Fitting a nanobody to a Pam3 gp18 domain protein

A site made of β-strands and neighbouring loops poses a mixed chemical problem. Nonpolar side chains need a partner of complementary shape, while charged groups and exposed backbone need replacements for the water that binding displaces. The target here, a cyanophage baseplate Pam3 plug gp18 domain-containing protein from Pseudomonadota, presented such a site to a nanobody. All structures and changes in binding described here were computed, and none was measured at the bench.

Target sequence: MATYEIPLSPSNQRFKVTLNGIAYQLSLVWRNSSIGGWYLDIAQPDGTPLVTGIPLTLGTSIIEQYQHKIPGQLFVITRDGQNPTFDGLGTTTKLYWVDP

Starting nanobody: QVQLQESGGGLVQPGGSLRLSCAASGFTIEDAMTSWVRQAPGEGREWVSVISARGVFIYYVDSVKGRFTIARDNVKNTLYLLMDSLKSDDTAVYYCAKVDHRGGGRPYNYWGQGTQVTVSS

Predicted starting complex, target first:
């Protein structure tokens, strides 16, 4: 399977997922800034960090510059093309994984 | 300079078909994330479909899955939206957009001027 949605809900969360046969721990945290935003941390299943503080933003894969650590692509889609909202995670804001 | 020009809209009956075109200049369409966005009267904008650079990721909003197809012609540098089985709820101005992300900031979209699609009996 080359592409699939990572199911999310509108809450700070931490969970394990297998992507391209590799297990990761993902953490989603809302950070209150002047605009606000959801941020992703990616770790090994035991919690060892791989990349932290990735903003969920539209455009190219949010892990494009981290291919040496996490082979694959992550894309953020929002219903209206605007920045993610707190309550929209998992519904109006979706996260898609694409195998390398 | 990035420019996007939509065309192909019109008036159709429910169940009809249209093909929208978006001629792009100032960038290579194959190297960019581009999308179709629509806005119905009195409503916000909705991302209808997205195609990533080199086409490795294609997205459709649930309301159009199985009816709409995003495509591009890299030789003509043109993005398409093939719309089948049109419904009155598809009535909107349709925009072609290029998604750009400037470092550290929020996404920035380049928009065309839009093409009107009206589905009515």
């Amino acid at each position: 399977m080359a592409t699939y949605e990572i199911p999310l809900s509108p809450s700070n969360q931490r969970f394990k997922v297998t992507l391209n046969g590799i297990a990761y721990q993902l953490s989603l945290v809302w950070r209150n800034s002047s605009i606000g935003g959801w941020y992703l941390d990616i770790a090994q299943p035991d919690g060892t960090p791989l990349v932290t503080g990735i903003p969920l933003t539209l455009g190219t894969s949010i892990i494009e510059q981290y291919q040496h650590k996490i082979p694959g692509q992550l894309f953020v889609i929002t219903r209206d093309g605007q920045n993610p909202t707190f309550d929209g995670l998992g519904t109006t804001t979706k996260l898609y994984w694409v195998d390398p | 300079q990035v420019q996007l020009q939509e065309s192909g809209g019109g008036l159709v009956q429910p169940g009809g078909s249209l093909r929208l075109s978006c001629a792009a200049s100032g960038f290579t369409i194959e190297d960019a994330m581009t999308s179709w966005v629509r806005q119905a009267p009195g409503e916000g904008r909705e991302w209808v479909s997205v195609i990533s650079a080199r086409g490795v990721f294609i997205y459709y909003v649930d309301s159009v899955k199985g009816r709409f197809t995003i495509a591009r012609d890299n030789v003509k540098n043109t993005l398409y939206l093939l719309m089948d089985s049109l419904k009155s709820d598809d009535t909107a101005v349709y925009y072609c957009a290029k998604v750009d992300h400037r470092g550290g900031g929020r996404p920035y979209n380049y928009w065309g001027q839009g093409t009107q699609v009206t589905v009515s009996s």

Residues are numbered sequentially along each chain, not by an antibody convention, and belong to the nanobody unless assigned to the target. In the starting model, the binding loop CDR2 lay against target F75, I77, Y96 and V98, while CDR1, CDR3 and framework residue W47 reached the target's loops. Each design was made from the best sequence found up to that point, called the parent sequence.

The first design carried S52L, replacing a CDR2 serine that rested against target F75. Predicted affinity decreased. The model could not place the mutant reliably, so its contacts were unknown, although a branched leucine may have needed more room than the serine occupied.

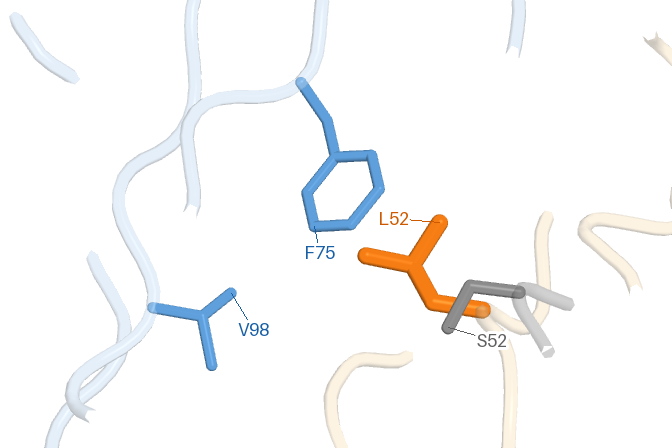
S52L beside target F75 and V98, with the old side chain in gray, the new one in orange and target residues in blue. Only one of the repeated predictions is pictured each time, with dashes for its possible hydrogen bonds; some don't hold up in repeat predictions, and the text doesn't count them.

Y59L, also in CDR2, removed a tyrosine that lay against target I77 and Y96. The modelled interaction got weaker, and the starting sequence remained the parent. No dependable arrangement of the complex emerged. Leucine is hydrophobic, but it may have been a poor substitute for a long, flat side chain with a polar tip.

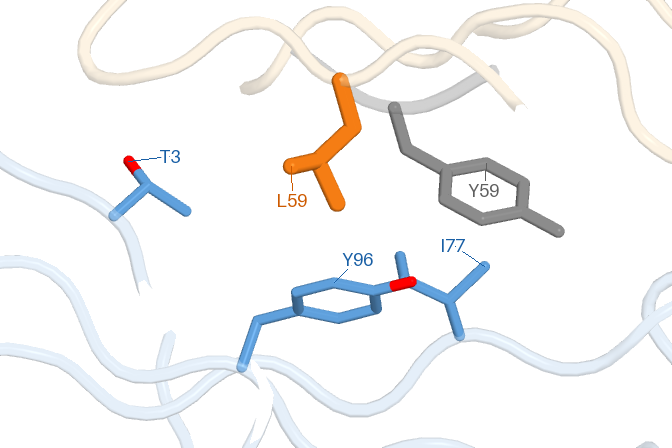
Y59L with target T3, I77 and Y96.

The next design was M33Y/N109Y. M33 in CDR1 had contacted target G59 and F75, whereas N109 in CDR3 only grazed target G81. Predicted affinity increased greatly, and this became the parent sequence. Y33 kept the contact with target G59, and Y109 settled against target G81 and hydrogen-bonded to its backbone, while W47 and V99 gave up some nonpolar contacts. Glycine leaves the backbone accessible to a flat ring, which may have suited both tyrosines, but their contributions could not be separated.

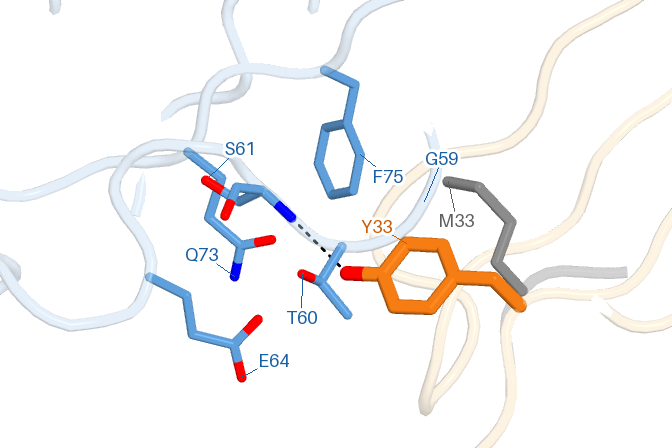
M33Y among target residues including G59, T60 and F75.

S52F put an aromatic ring in place of the serine next to target F75. The modelled interaction became much weaker. F52 reached target G59, F75 and I77, and H101 gained contact with target G59, but V50 lost its hold on target I77. The ring probably disturbed the fit of its neighbours, a reminder that touching more of a target need not improve a design.

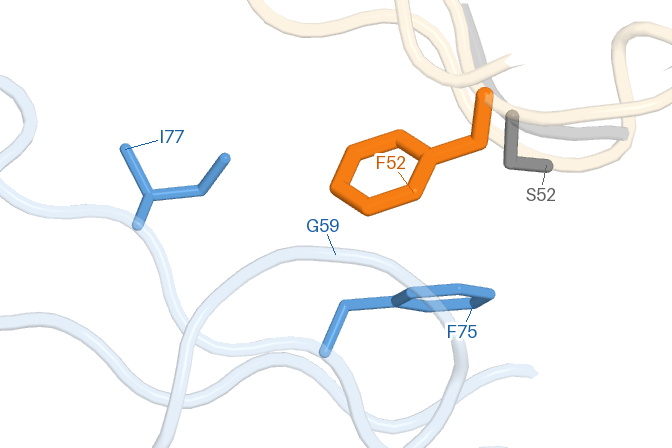
S52F with target G59, F75 and I77.

H101Q/R106N altered CDR3, where H101 had hydrogen-bonded to the backbone of target L58 and R106 had only brushed target N83. Predicted affinity increased, and both mutations were carried forward. N106 now lay against target N83 and bonded to its backbone. Q101 made only marginal contact with target L58 and G59, and W47 lost its backbone hydrogen bond to target R79. The short amide at 106 may have fitted the loop better than arginine, although neither mutation was tested alone.

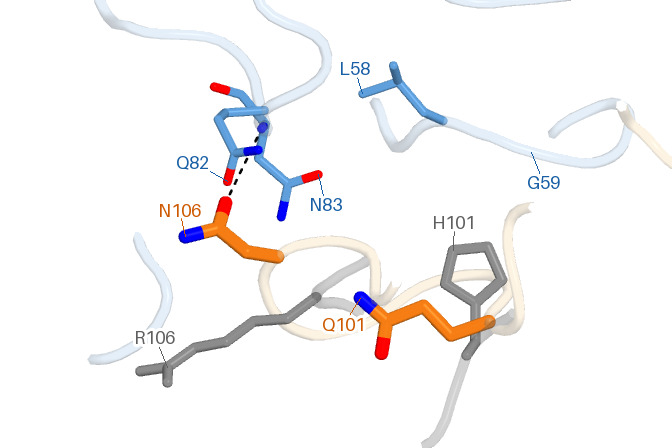
H101Q/R106N with target L58, G59, Q82 and N83.

In Y33M/N106K, the tyrosine on target G59 reverted to methionine, and the asparagine bonded to target N83 became lysine. The result was a weaker modelled interaction. M33 touched target G59, T60 and F75, but K106 found no lasting partner. Nearby, G105 lost its hydrogen bond to target N83, and P107 and Y109 lost their packing against target Q82 and G81, although W47 regained contacts. Either the missing ring or the rearranged CDR3 could have been responsible.

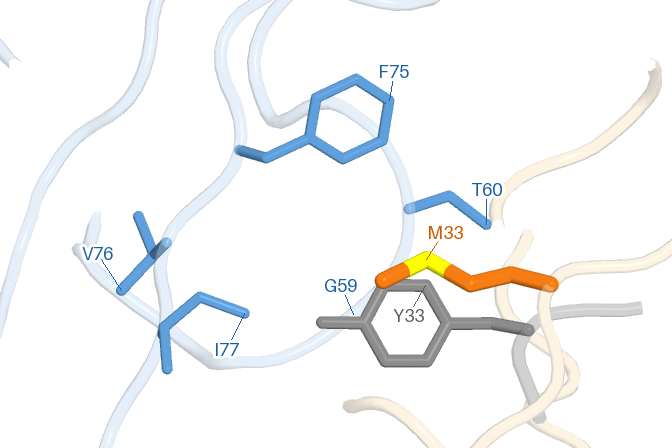
Y33M near target G59, T60 and F75.

G103Y added a large side chain at a CDR3 position that had no persistent contact with the target. Predicted affinity was essentially unchanged, and the parent sequence was kept. The backbone bond between W47 and target R79 returned, but the tyrosine itself remained unengaged, presumably too far from the surface to contribute.

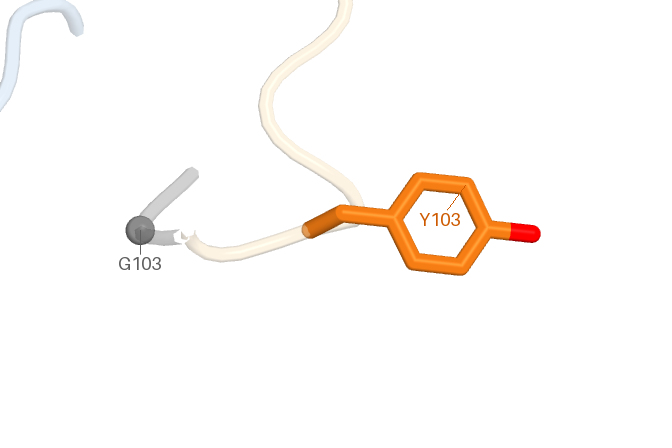
G103Y, with the parent nanobody superimposed on the new pose and no target residue near enough to draw.

S52Y/Y109W enlarged both the serine beside target F75 and the tyrosine bonded to target G81. Predicted affinity fell sharply. Y52 still touched target F75, and W109 preserved the packing and hydrogen bond at target G81, so the contacts did not explain the loss. The earlier leucine and phenylalanine results made crowding at 52 a reasonable suspect, without clearing the tryptophan.

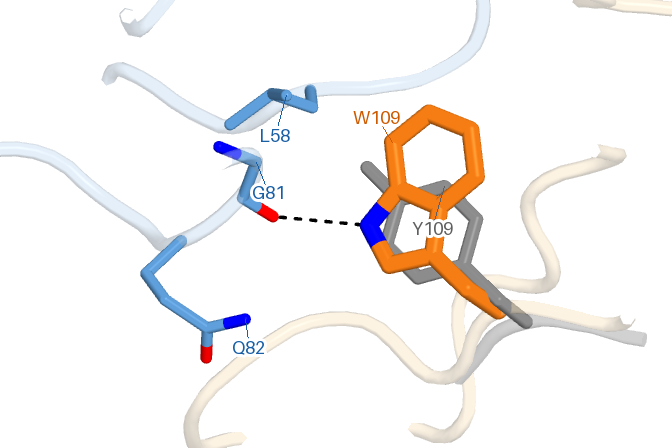
Y109W with target L58, G81 and Q82.

F57L/P107A changed a phenylalanine that spanned target T3, F75, I77, Y96 and V98, together with a proline resting on target Q82. This design gave a much weaker modelled interaction. L57 no longer reached target T3, A107 only skimmed the target's loops, and N106 lost its bond to the backbone of target N83. Reduced coverage of the strands and a more flexible CDR3 were both plausible causes.

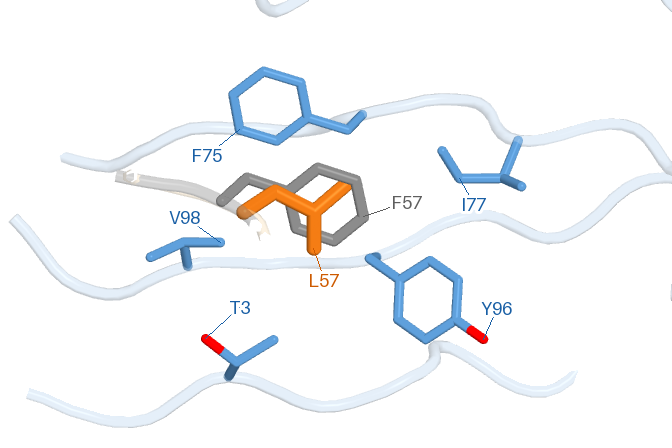
F57L with target T3, F75, I77, Y96 and V98.

Y33F/N106R removed the hydroxyl from the ring on target G59 and replaced the asparagine at target N83 with the original arginine. The modelled interaction was about as strong as before, and the mutations were not retained. F33 contacted target G59, T60 and F75, while R106 reached target I35. G105, P107 and Y109 lost the same contacts as in Y33M/N106K, so those losses alone were unlikely to explain that earlier decrease. Keeping a ring at 33 may have helped, as may the arginine's new contact.

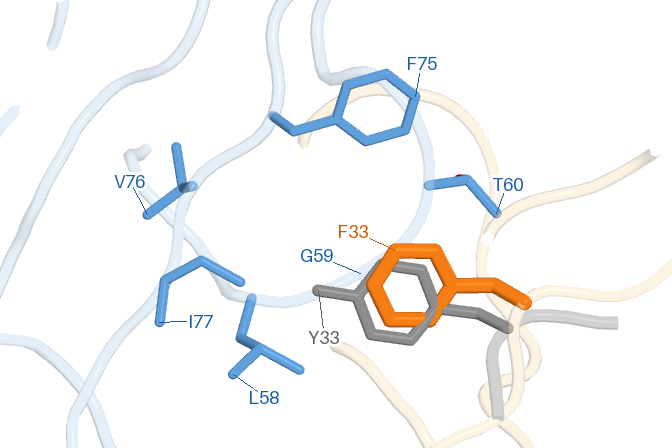
Y33F among target residues including G59, T60 and F75.

Y59S exchanged the tyrosine on target I77 and Y96 for a much smaller hydroxyl-bearing residue. There was a large decrease in predicted affinity, and the model did not settle on a credible complex. A hydroxyl so close to the backbone probably could not replace the reach and surface of the aromatic side chain.

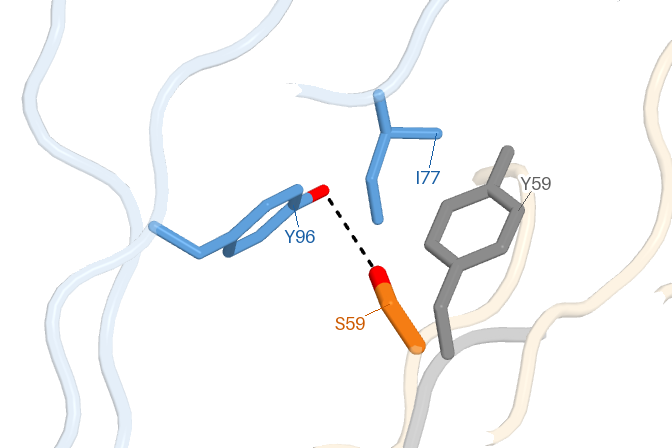
Y59S with target I77 and Y96.

V99K lengthened a CDR3 residue that had only just reached target G59. The modelled interaction got stronger, making this the new parent sequence. K99 lay along target L58 and G59. Elsewhere, salt bridges formed from framework E46 to target R79 and from D62 to target K94, and W47 recovered its backbone bond to target R79, while N106 lost its bond to the backbone of target N83. The lysine formed no salt bridge itself, so its benefit may have come from packing by its long hydrocarbon segment and a shift in how the nanobody sat.

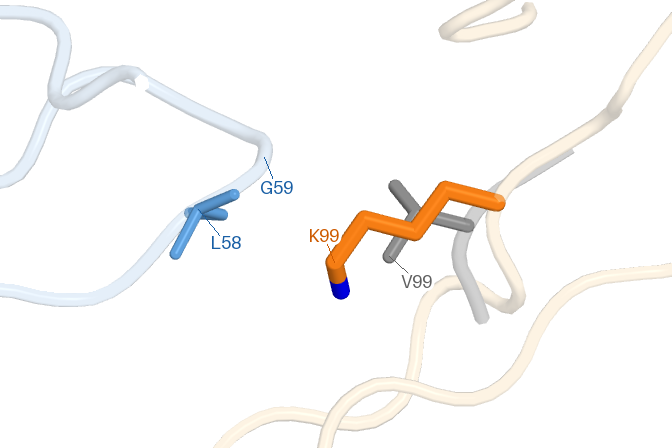
V99K with target L58 and G59.

V56M/Y59R replaced the valine touching target F75 and the tyrosine touching target I77 and Y96. Predicted affinity dropped steeply. The placement of the nanobody was too uncertain for contacts to be assigned. A charge against this largely nonpolar patch may have been costly, but the part played by M56 was unknown.

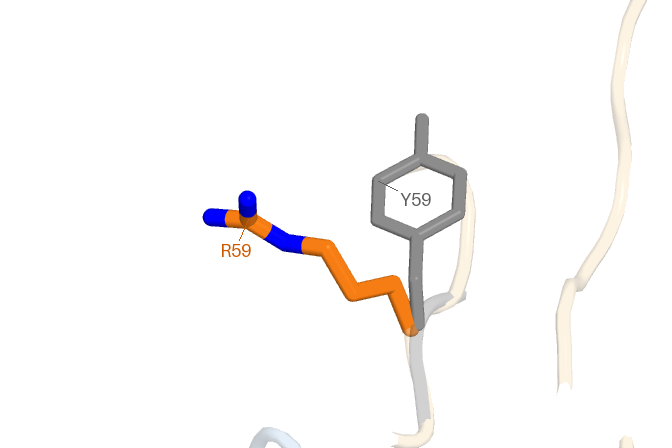
Y59R, with the parent nanobody overlaid on the new pose and no target residue close enough to show.

K99A/Y108R shortened the lysine on target L58 and G59 and changed a tyrosine that had no stable target contact. Predicted affinity decreased. Neither new residue engaged the target, and the salt bridge from E46 to target R79 disappeared, although N106 regained its bond to the backbone of target N83. This was consistent with a need for length at 99, though an indirect effect of R108 could not be excluded.

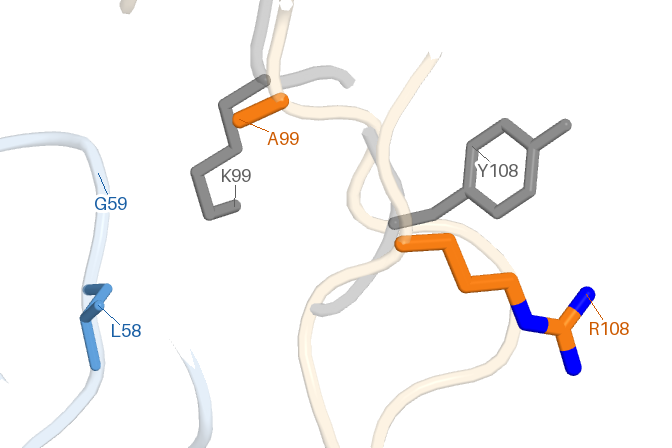
K99A/Y108R with target L58 and G59.

Y59M offered target I77 and Y96 a flexible nonpolar chain in place of the tyrosine they had touched. The modelled interaction weakened markedly. M59 contacted the same residues, so the identity of its partners did not account for the change. As with leucine, hydrophobicity alone seemed insufficient, perhaps because a rigid ring fitted more closely and lost less freedom on binding.

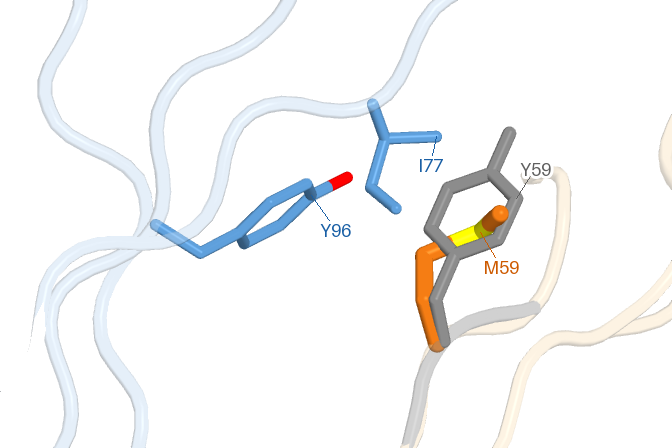
Y59M with target I77 and Y96.

V50T/Y59W introduced a polar group where valine had met target I77 and enlarged the ring on target I77 and Y96. Predicted affinity was far lower than for the parent sequence. W59 kept those contacts and added a hydrogen bond to target Y96, but T50 scarcely reached target I77. F57 lost contact with target V98, and the E46 salt bridge broke. The larger ring may have displaced its neighbours, or threonine may have suited the nonpolar surface poorly.

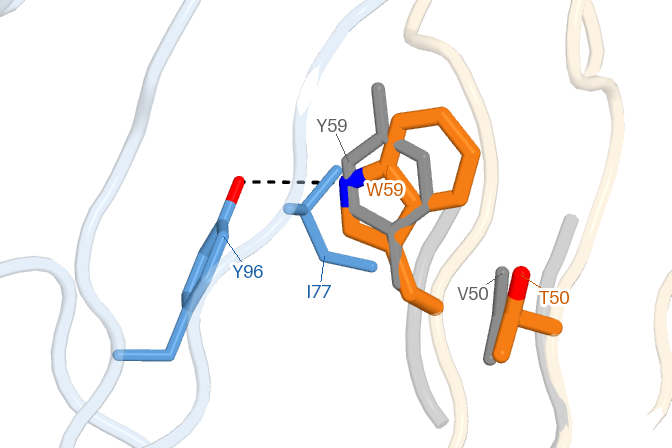
V50T/Y59W with target I77 and Y96.

Y59F/Y109D took the hydroxyl from the tyrosine on target I77 and Y96 and replaced the tyrosine on target G81 with an acid. The modelled interaction got much weaker. F59 retained its partners, but D109 made no lasting contact, and the framework salt bridges and the bond from G105 to target N83 were lost. A short carboxylate would be expected to cover a glycine poorly, though the change at 59 could also have contributed.

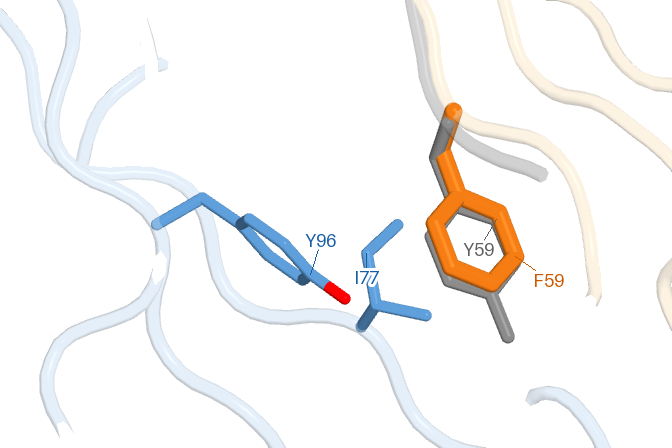
Y59F with target I77 and Y96.

Y33L/Y59F paired the same mutation at target I77 and Y96 with removal of the ring on target G59. Again predicted affinity decreased greatly. Both new residues kept those contacts, while E46 lost its salt bridge and P107 parted from target N83. Because both designs containing Y59F fared badly, the hydroxyl may have mattered, but each had also lost another tyrosine.

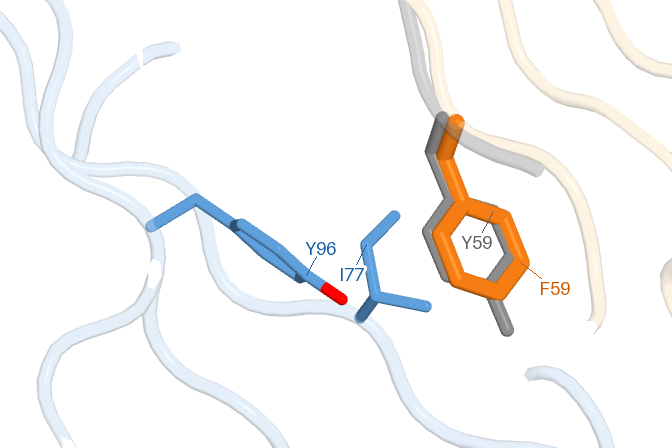
Y59F beside target I77 and Y96.

The best design overall was therefore the parent sequence established by V99K, carrying M33Y/V99K/H101Q/R106N/N109Y. Its interface was modelled with confidence, and its predicted affinity was far higher than that of the starting nanobody.

Final nanobody: QVQLQESGGGLVQPGGSLRLSCAASGFTIEDAYTSWVRQAPGEGREWVSVISARGVFIYYVDSVKGRFTIARDNVKNTLYLLMDSLKSDDTAVYYCAKKDQRGGGNPYYYWGQGTQVTVSS

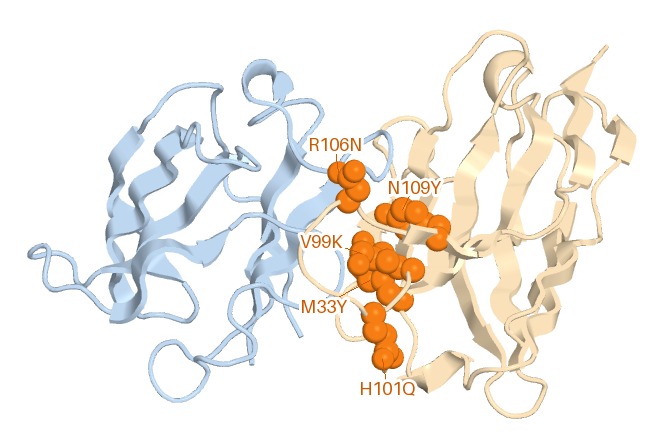
The final complex, with the target in pale blue, the nanobody in pale orange and side chains that differ from the start as orange spheres.

Against the target's strands, the predictions favored the original CDR2: nonpolar V50 and V56, a broad ring at F57, a small serine at 52 and tyrosine at 59. They argued most clearly against bulk at 52 and against replacing Y59, since every design that did either had lower predicted affinity. The support for V50, V56 and F57 came only from their contacts and from paired mutations.

Against the target's loops, the predictions favored an aromatic ring at 33 on target G59, tyrosine at 109 on target G81 and a long lysine at 99 beside target L58. Of these, only the lysine was shown to help on its own. G105, N106 and P107 met the target around Q82 and N83, although N106 could be replaced in one pairing, and added bulk at 103 gained nothing. The favored arrangement also kept W47 against the target backbone, with acidic E46 and D62 opposite target R79 and K94.